The target is an HMA domain-containing protein from Bacillota.

Target sequence: MKIIVNVAMKQDDIIKTVEAVEGLEAKFIEKKGLKLYFEVNESQKDPAAYVKKVLKAVPQYGALYYAVENVK

Starting nanobody, numbered sequentially along the chain: QVQLQESGGGLVQPGGSLRLSCAASGSIFRLLAMGWYRQAPGKQREQVATILGKGLALYADSVKGRFTISRDNAKNTVYLQMNSLKPEDTAVYYCNAFYLDYSGRFRDSWGQGTQVTVSS

Computed backbone of the complex, before any changes:
């Protein structure tokens, strides 16, 4: 199962953060422009919403514009 | 309900060190983040350090290289090692936990705070 984080800034930090999220076992796959692709386990019904909640709790990302999407 | 118990604050001379501890107790399904914030008189509360469940540590620029956050996963406890303390580090330090409860809801808990005073 895959998710996309769409973000222009702090991409390297975002990659480390997503891979550090407990309960998701995310692994970074590749970057295509502003889109960061991750493989995630199926432990979460809505892994994109889960990741977004955790990112919102990181103060360093409070001023960033980003989206998190599930891949079909 | 999750309760956070801080300890380790006090009075210290500039250049000194302190180590803060914060233990989380209560019904936690999954601990997502723990960290430290501080508030000086007349200022807004600011982030100091955050540690994620797999150990990634994130710091405010003002404390990088001087402060180290660490976590004991077995005890749901975080520590903040504060070295090379400066008068501008004087504040009440608050522990924070961001977690999932057993109903799958995101929760945010705060400690009561511990005073750190850096004065000559």
């Amino acid at each position: 199962m895959k998710i996309i984080v769409n973000v222009a800034m702090k991409q390297d930090d975002i990659i480390k953060t997503v891979e550090a999220v407990e309960g998701l076992e995310a692994k970074f796959i590749e970057k295509k422009g502003l889109k960061l692709y991750f493989e995630v386990n199926e432990s979460q019904k809505d892994p994109a919403a889960y990741v977004k909640k955790v990112l919102k709790a990181v103060p360093q990302y409070g001023a960033l514009y980003y989206a998190v999407e599930n891949v079909k | 309900q999750v309760q956070l118990q801080e300890s380790g604050g006090g009075l210290v001379q500039p250049g000194g060190s302190l180590r803060l501890s914060c233990a989380a107790s209560g019904s936690i399904f999954r601990l997502l983040a723990m960290g430290w914030y501080r508030q000086a008189p007349g200022k807004q509360r600011e982030q100091v350090a955050t540690i994620l469940g797999k150990g990634l540590a994130l710091y405010a620029d003002s404390v990088k290289g001087r402060f180290t956050i660490s976590r004991d996963n077995a005890k749901n406890t975080v520590y903040l090692q504060m070295n090379s303390l400066k008068p501008e580090d004087t504040a009440v330090y608050y522990c924070n936990a961001f977690y999932l409860d057993y109903s799958g809801r995101f929760r945010d808990s705060w400690g009561q705070g511990t005073q750190v005073t850096v004065s000559s």

Every structure and binding outcome here comes from prediction, and none has been measured.

The first variant carries K54N in CDR2, and computed binding goes down. Lysine and asparagine both rest against the target's A20, so the contacts do not explain the drop. One possibility is that a positive charge suits a region containing the target's acidic E22 and E25. The starting design remains the current lead.

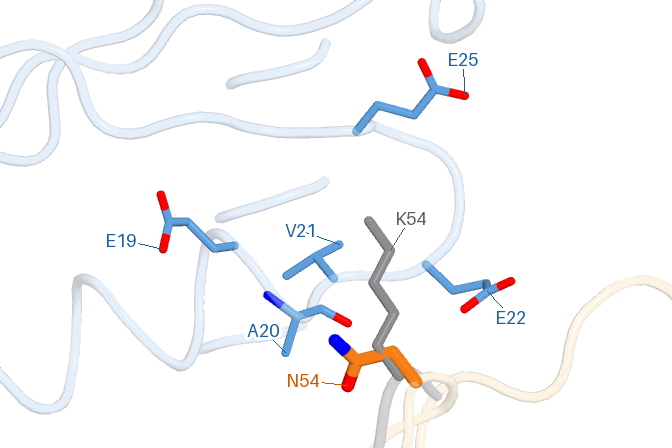
K54N near target residues A20, E22 and E25, with the old side chain in gray, the new one in orange and the target's residues in blue. Throughout, dashed lines are the polar contacts of just the one model drawn; some don't hold up in repeat predictions, and the text doesn't count them.

With A33V+G53S+L100Q, computed binding goes up. In CDR1, V33 reaches the target's A57, where alanine made no lasting contact. In CDR2, S53 adds a side chain that hydrogen bonds to the target's E22, which glycine only grazed. In CDR3, Q100 gives up most of leucine's contact with the target's Y50. Elsewhere, the binder's T50 engages target P59 and Q60. The added contacts plausibly outweigh the losses, though no single substitution can take the credit. This variant becomes the current lead.

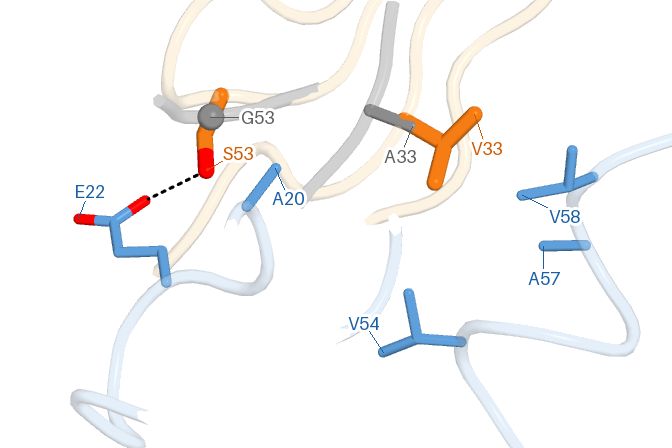
G53S and A33V beside target residues A20, E22, V54, A57 and V58.

V33A+L52T sends computed binding sharply down, and the nanobody can no longer be placed reliably on the target. In the current lead, V33 touches target A57, while L52 in CDR2 lies against target T17 and A20. Shrinking both side chains probably removes too much nonpolar surface, but their separate effects are unknown.

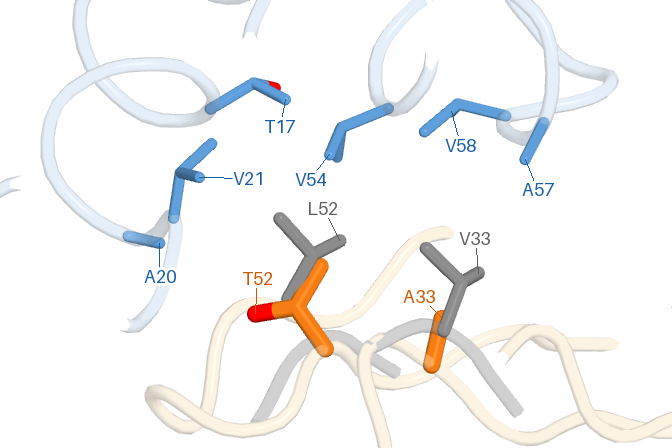
L52T and V33A, laid onto the earlier design's pose, near target residues T17, A20, V21 and A57.

Computed binding goes down with L32N in CDR1. The leucine only brushes target E22, Y50 and V54, whereas asparagine forms a hydrogen bond to that Y50. Meanwhile, the binder's T50 loses its hydrogen bond to target Q60, and its L52 loses contact with target T17. The new bond apparently does not make up for these losses, so leucine stays.

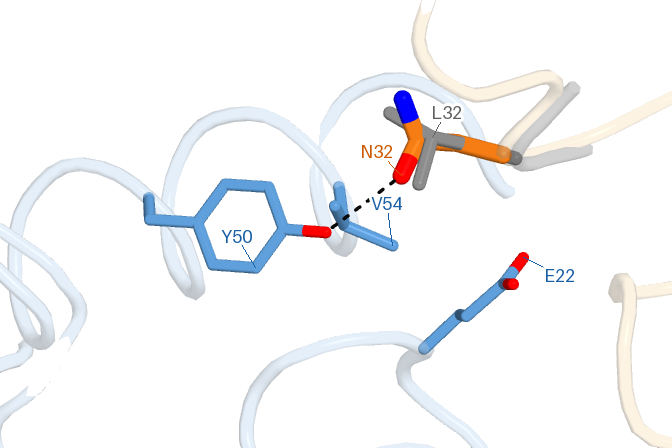
L32N with target residues E22, Y50 and V54.

Next comes L52I+Y102P, for which computed binding goes up. I52 keeps leucine's contacts with target T17 and A20 and also reaches V21, suggesting that its branching fits this largely nonpolar patch well. Position 102 in CDR3 has no persistent target contact as either residue, though proline could act by stiffening the loop. The binder's R30 gains a hydrogen bond to target Y50, while its S53 loses one to target E22. Both substitutions pass into the current lead, their contributions unseparated.

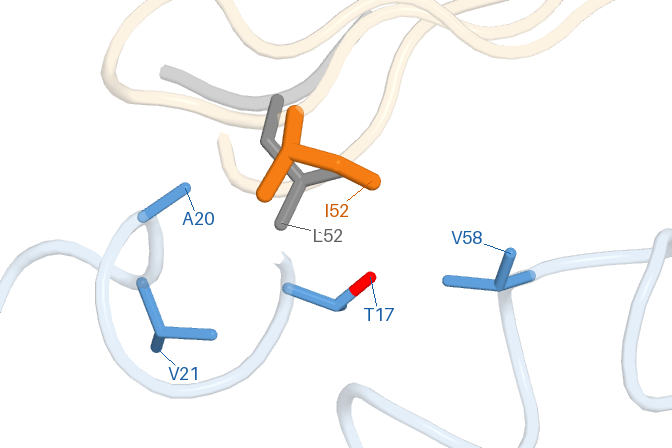
L52I among target residues T17, A20, V21 and V58.

The CDR1 pair L31I+L32V brings computed binding down. Position 31 loses its faint contact with target E22, while V32 touches target Y50 as well as the V54 that leucine already reached. Hydrogen bonds disappear between binder R30 and target Y50, and between binder T50 and target Q60. The altered loop may seat the nanobody differently, and neither substitution is kept.

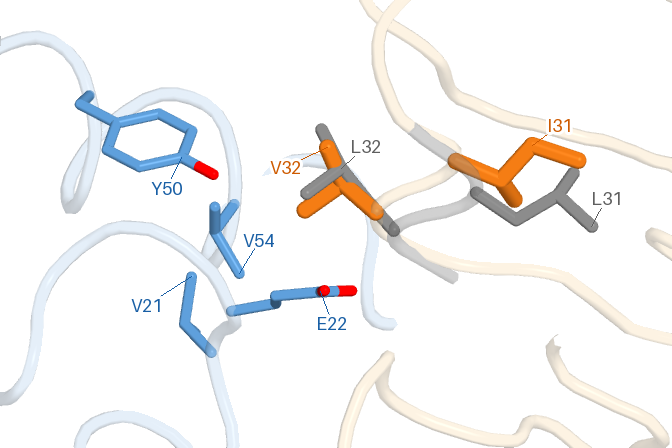
L32V and L31I near target residues V21, E22, Y50 and V54.

L56Y changes CDR2 alone, and computed binding goes up. Leucine lay against K16 and T17 on a target helix. Tyrosine keeps the K16 contact and extends to D13, touching it and forming a hydrogen bond, and the binder's L58 now meets D13 too. A ring tipped with a hydroxyl seems well suited to lie along a lysine while bonding to an aspartate. Despite some lost CDR1 contacts, this is now the current lead.

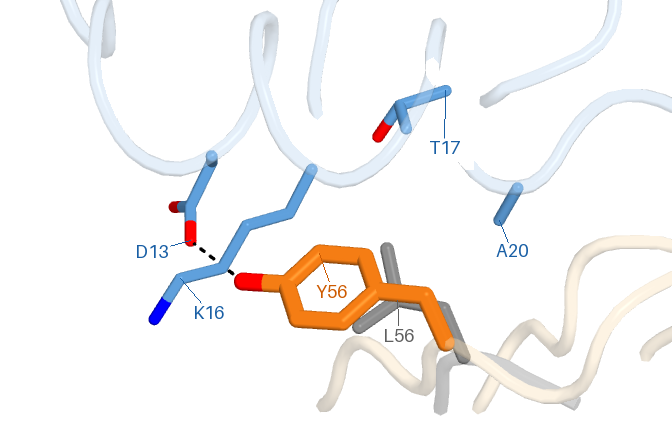
L56Y beside target residues D13, K16, T17 and A20.

For S53D+Y56R+Y59Q, all in CDR2, computed binding goes down steeply. D53 gives up serine's hydrogen bonds to the backbone of target A20 and E22, and sets a negative charge beside that glutamate. R56 forms a salt bridge with target D13 and a hydrogen bond to T17, but lies close to the target's positive K16. Position 59 only skims target Q60 either way. Repulsion between like charges is a likely cause, and the variant is set aside.

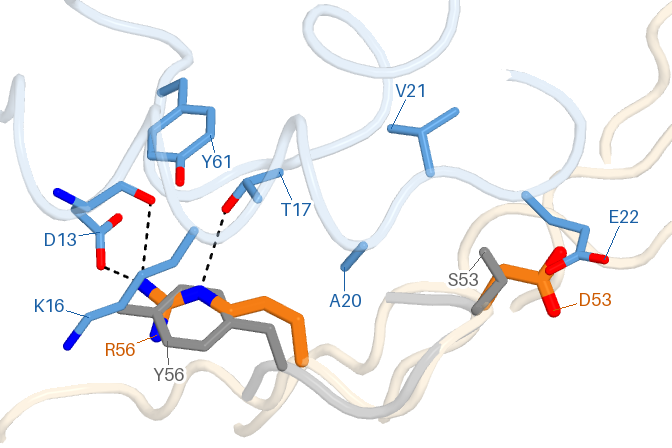
Y56R and S53D with target residues D13, K16, T17, A20 and E22.

A large fall in computed binding follows L32W+L58V+F98V. Tryptophan presses against target Y50, K53 and V54 and hydrogen bonds to Y50, where leucine made only light contact. The smaller valine at 58 loses target D13, though it gains a backbone hydrogen bond to Q60. In CDR3, V98 retains target A57 but no longer reaches K53. Extra bulk at 32, lost bulk at 58 and 98, or both could be responsible.

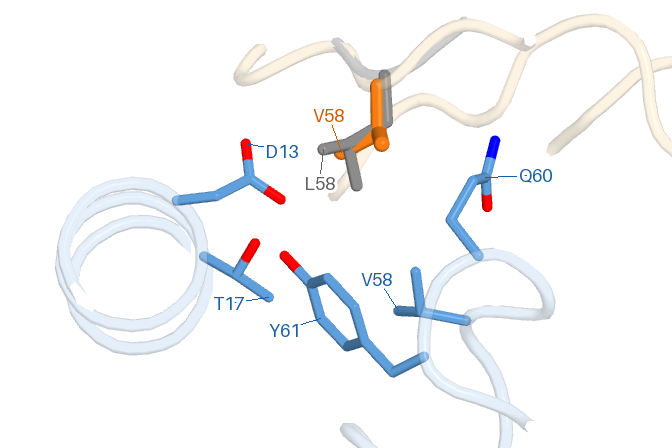
L58V near target residues D13, T17, V58, Q60 and Y61.

R30F+K54W also takes computed binding far down, leaving no dependable model of the complex. In the current lead, R30 in CDR1 lies against target E22 and G23. The binder's K54 touches target A20 and E22, forms a backbone hydrogen bond with A20 and makes a salt bridge with E25. Trading both positive side chains for aromatic rings probably spoils the match to this acidic loop.

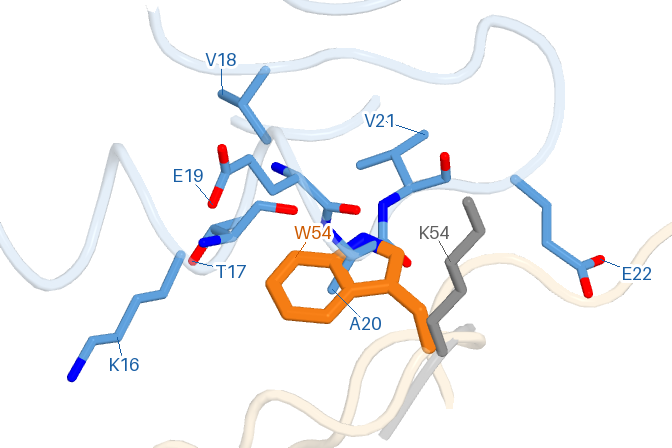
K54W, laid onto the earlier design's pose, near target residues E19, A20, V21 and E22.

With L32F+L58Y, computed binding goes down by a wide margin. F32 sits against target Y50 and V54. Y58 trades leucine's contact with target D13 for V58 and Y61, keeps Q60 and hydrogen bonds to T17. However, the binder's V33 loses both target A57 and V58. The larger rings may gain their own contacts by holding other residues away from the surface.

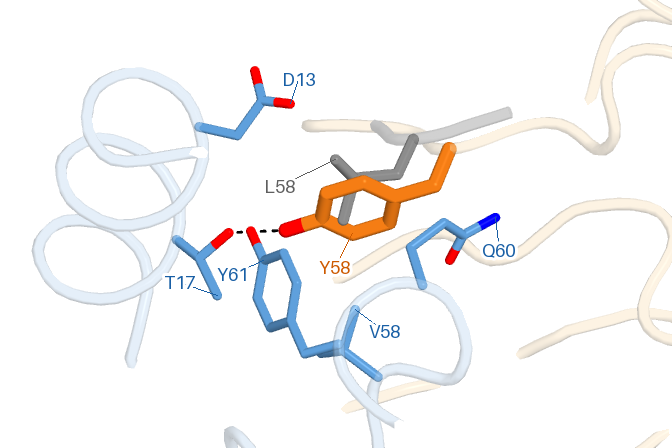
L58Y among target residues D13, T17, V58, Q60 and Y61.

V33I+I52F+S53K enlarges three side chains, and computed binding drops heavily. I33 keeps target A57 but loses V58, and F52 reaches that V58 in place of V21. The new lysine makes a salt bridge with target E22 but lacks serine's hydrogen bonds to the target backbone. The binder's T50 also parts from target P59 and Q60, and its K54 loses the backbone bond with target A20. Crowding could explain why a favorable charge pair is not enough.

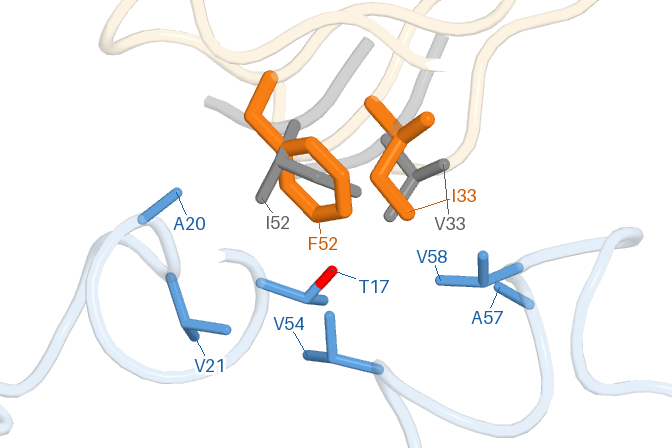
I52F and V33I with target residues T17, A20, V21, A57 and V58.

On its own, Y56K makes computed binding go down. Lysine touches target D13, K16 and T17 and replaces tyrosine's hydrogen bond to D13 with a salt bridge, while the binder's L58 loses its D13 contact. An exposed salt bridge often gains little, since both charges are already well solvated. As with arginine, a positive charge near the target's K16 may also be a liability, and tyrosine is retained.

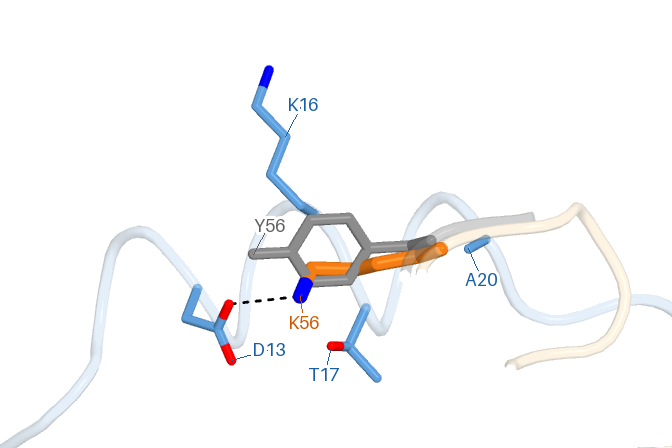
Y56K beside target residues D13, K16, T17 and A20.

Computed binding goes down markedly with L32Y. Tyrosine contacts target V21, Y50 and V54 and hydrogen bonds to Q44, far more engagement than leucine offers. Yet the binder's V33 loses target V58, and its L58 shifts from target D13 to V58. This single substitution shows that a ring at 32 can be costly by itself, perhaps because it displaces neighboring residues, which also fits the tryptophan and phenylalanine variants.

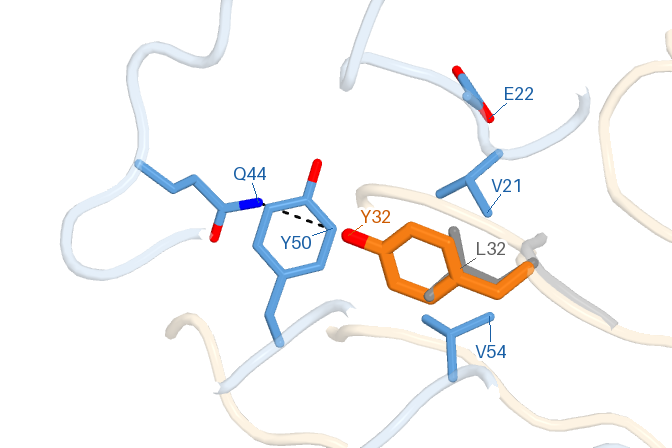
L32Y near target residues V21, E22, Q44, Y50 and V54.

I52L+S53G+Y56L restores three starting residues in CDR2, and computed binding goes down. L52 holds target A20 and V21 but loses T17, G53 lacks serine's bonds to the target backbone, and L56 lies along target K16, T17 and A20 without reaching D13. The binder's K54 also loses its backbone bond with target A20. This agrees with the earlier gain from tyrosine and suggests that the loop's hydrogen bonds matter.

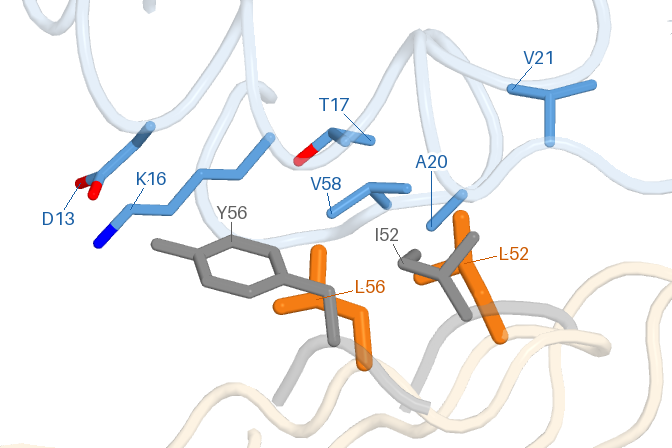
Y56L and I52L with target residues D13, K16, T17, A20 and V21.

When the substitutions are I52L+S53G+L58F, computed binding again goes down. L52 loses target V21, and glycine once more forfeits serine's hydrogen bonds. F58 spreads across target T17, V58, Q60 and Y61 but leaves D13, while the binder's T50 loses its hydrogen bond to target Q60. Keeping Y56 is not enough to match the current lead, although the effect of phenylalanine cannot be separated from the two reversions.

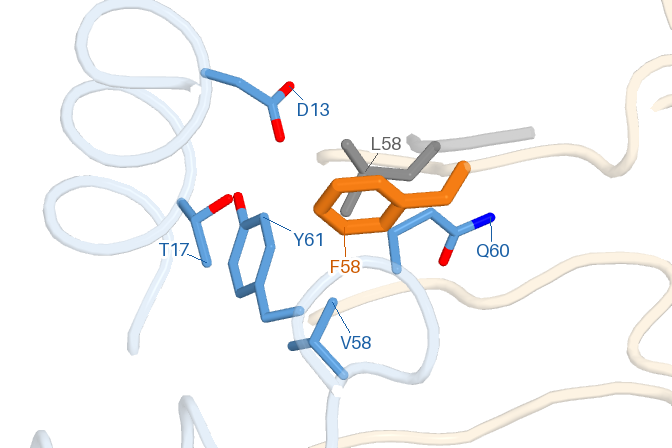
L58F among target residues D13, T17, V58, Q60 and Y61.

The best design overall is the current lead, which carries A33V+L52I+G53S+L56Y+L100Q+Y102P. Its computed binding is far above that of the starting nanobody, and its interface is predicted with confidence.

Final sequence: QVQLQESGGGLVQPGGSLRLSCAASGSIFRLLVMGWYRQAPGKQREQVATIISKGYALYADSVKGRFTISRDNAKNTVYLQMNSLKPEDTAVYYCNAFYQDPSGRFRDSWGQGTQVTVSS

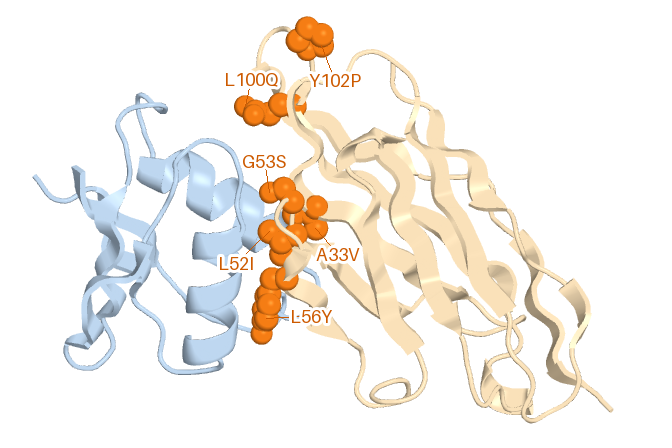
The whole final complex, with the target in pale blue, the binder in pale orange and the side chains that differ from the start as orange spheres.

The predictions favor a binder whose CDR2 closely follows the target from D13 to E25. That means a branched aliphatic residue such as isoleucine at 52 for target T17, A20 and V21, a small hydrogen-bonding serine at 53 for the backbone of A20 and E22, and tyrosine at 56 for D13 and K16. Positive side chains at binder positions 30 and 54 appear to suit the acidic loop around target E22 and E25.

Beside this, the favored binder places V33 against target A57 and V58, and F98 and F106 across the target helix bearing Y50, K53 and A57. Its framework residues Y37 and Q47, together with T50 in CDR2, hold target P59 and Q60. Leucine is the preferred residue among those tried at binder positions 32 and 58, although alternatives at 58 appear only alongside other substitutions.

The predictions disfavor rings at binder position 32, positive charge at 56 and removing the lysine at 54. On the weaker evidence of combined substitutions, they also disfavor charge at 53 and either shrinking or enlarging 33 and 52. A new hydrogen bond or salt bridge is best judged by what happens across the whole interface, since several variants gain one while computed binding goes down.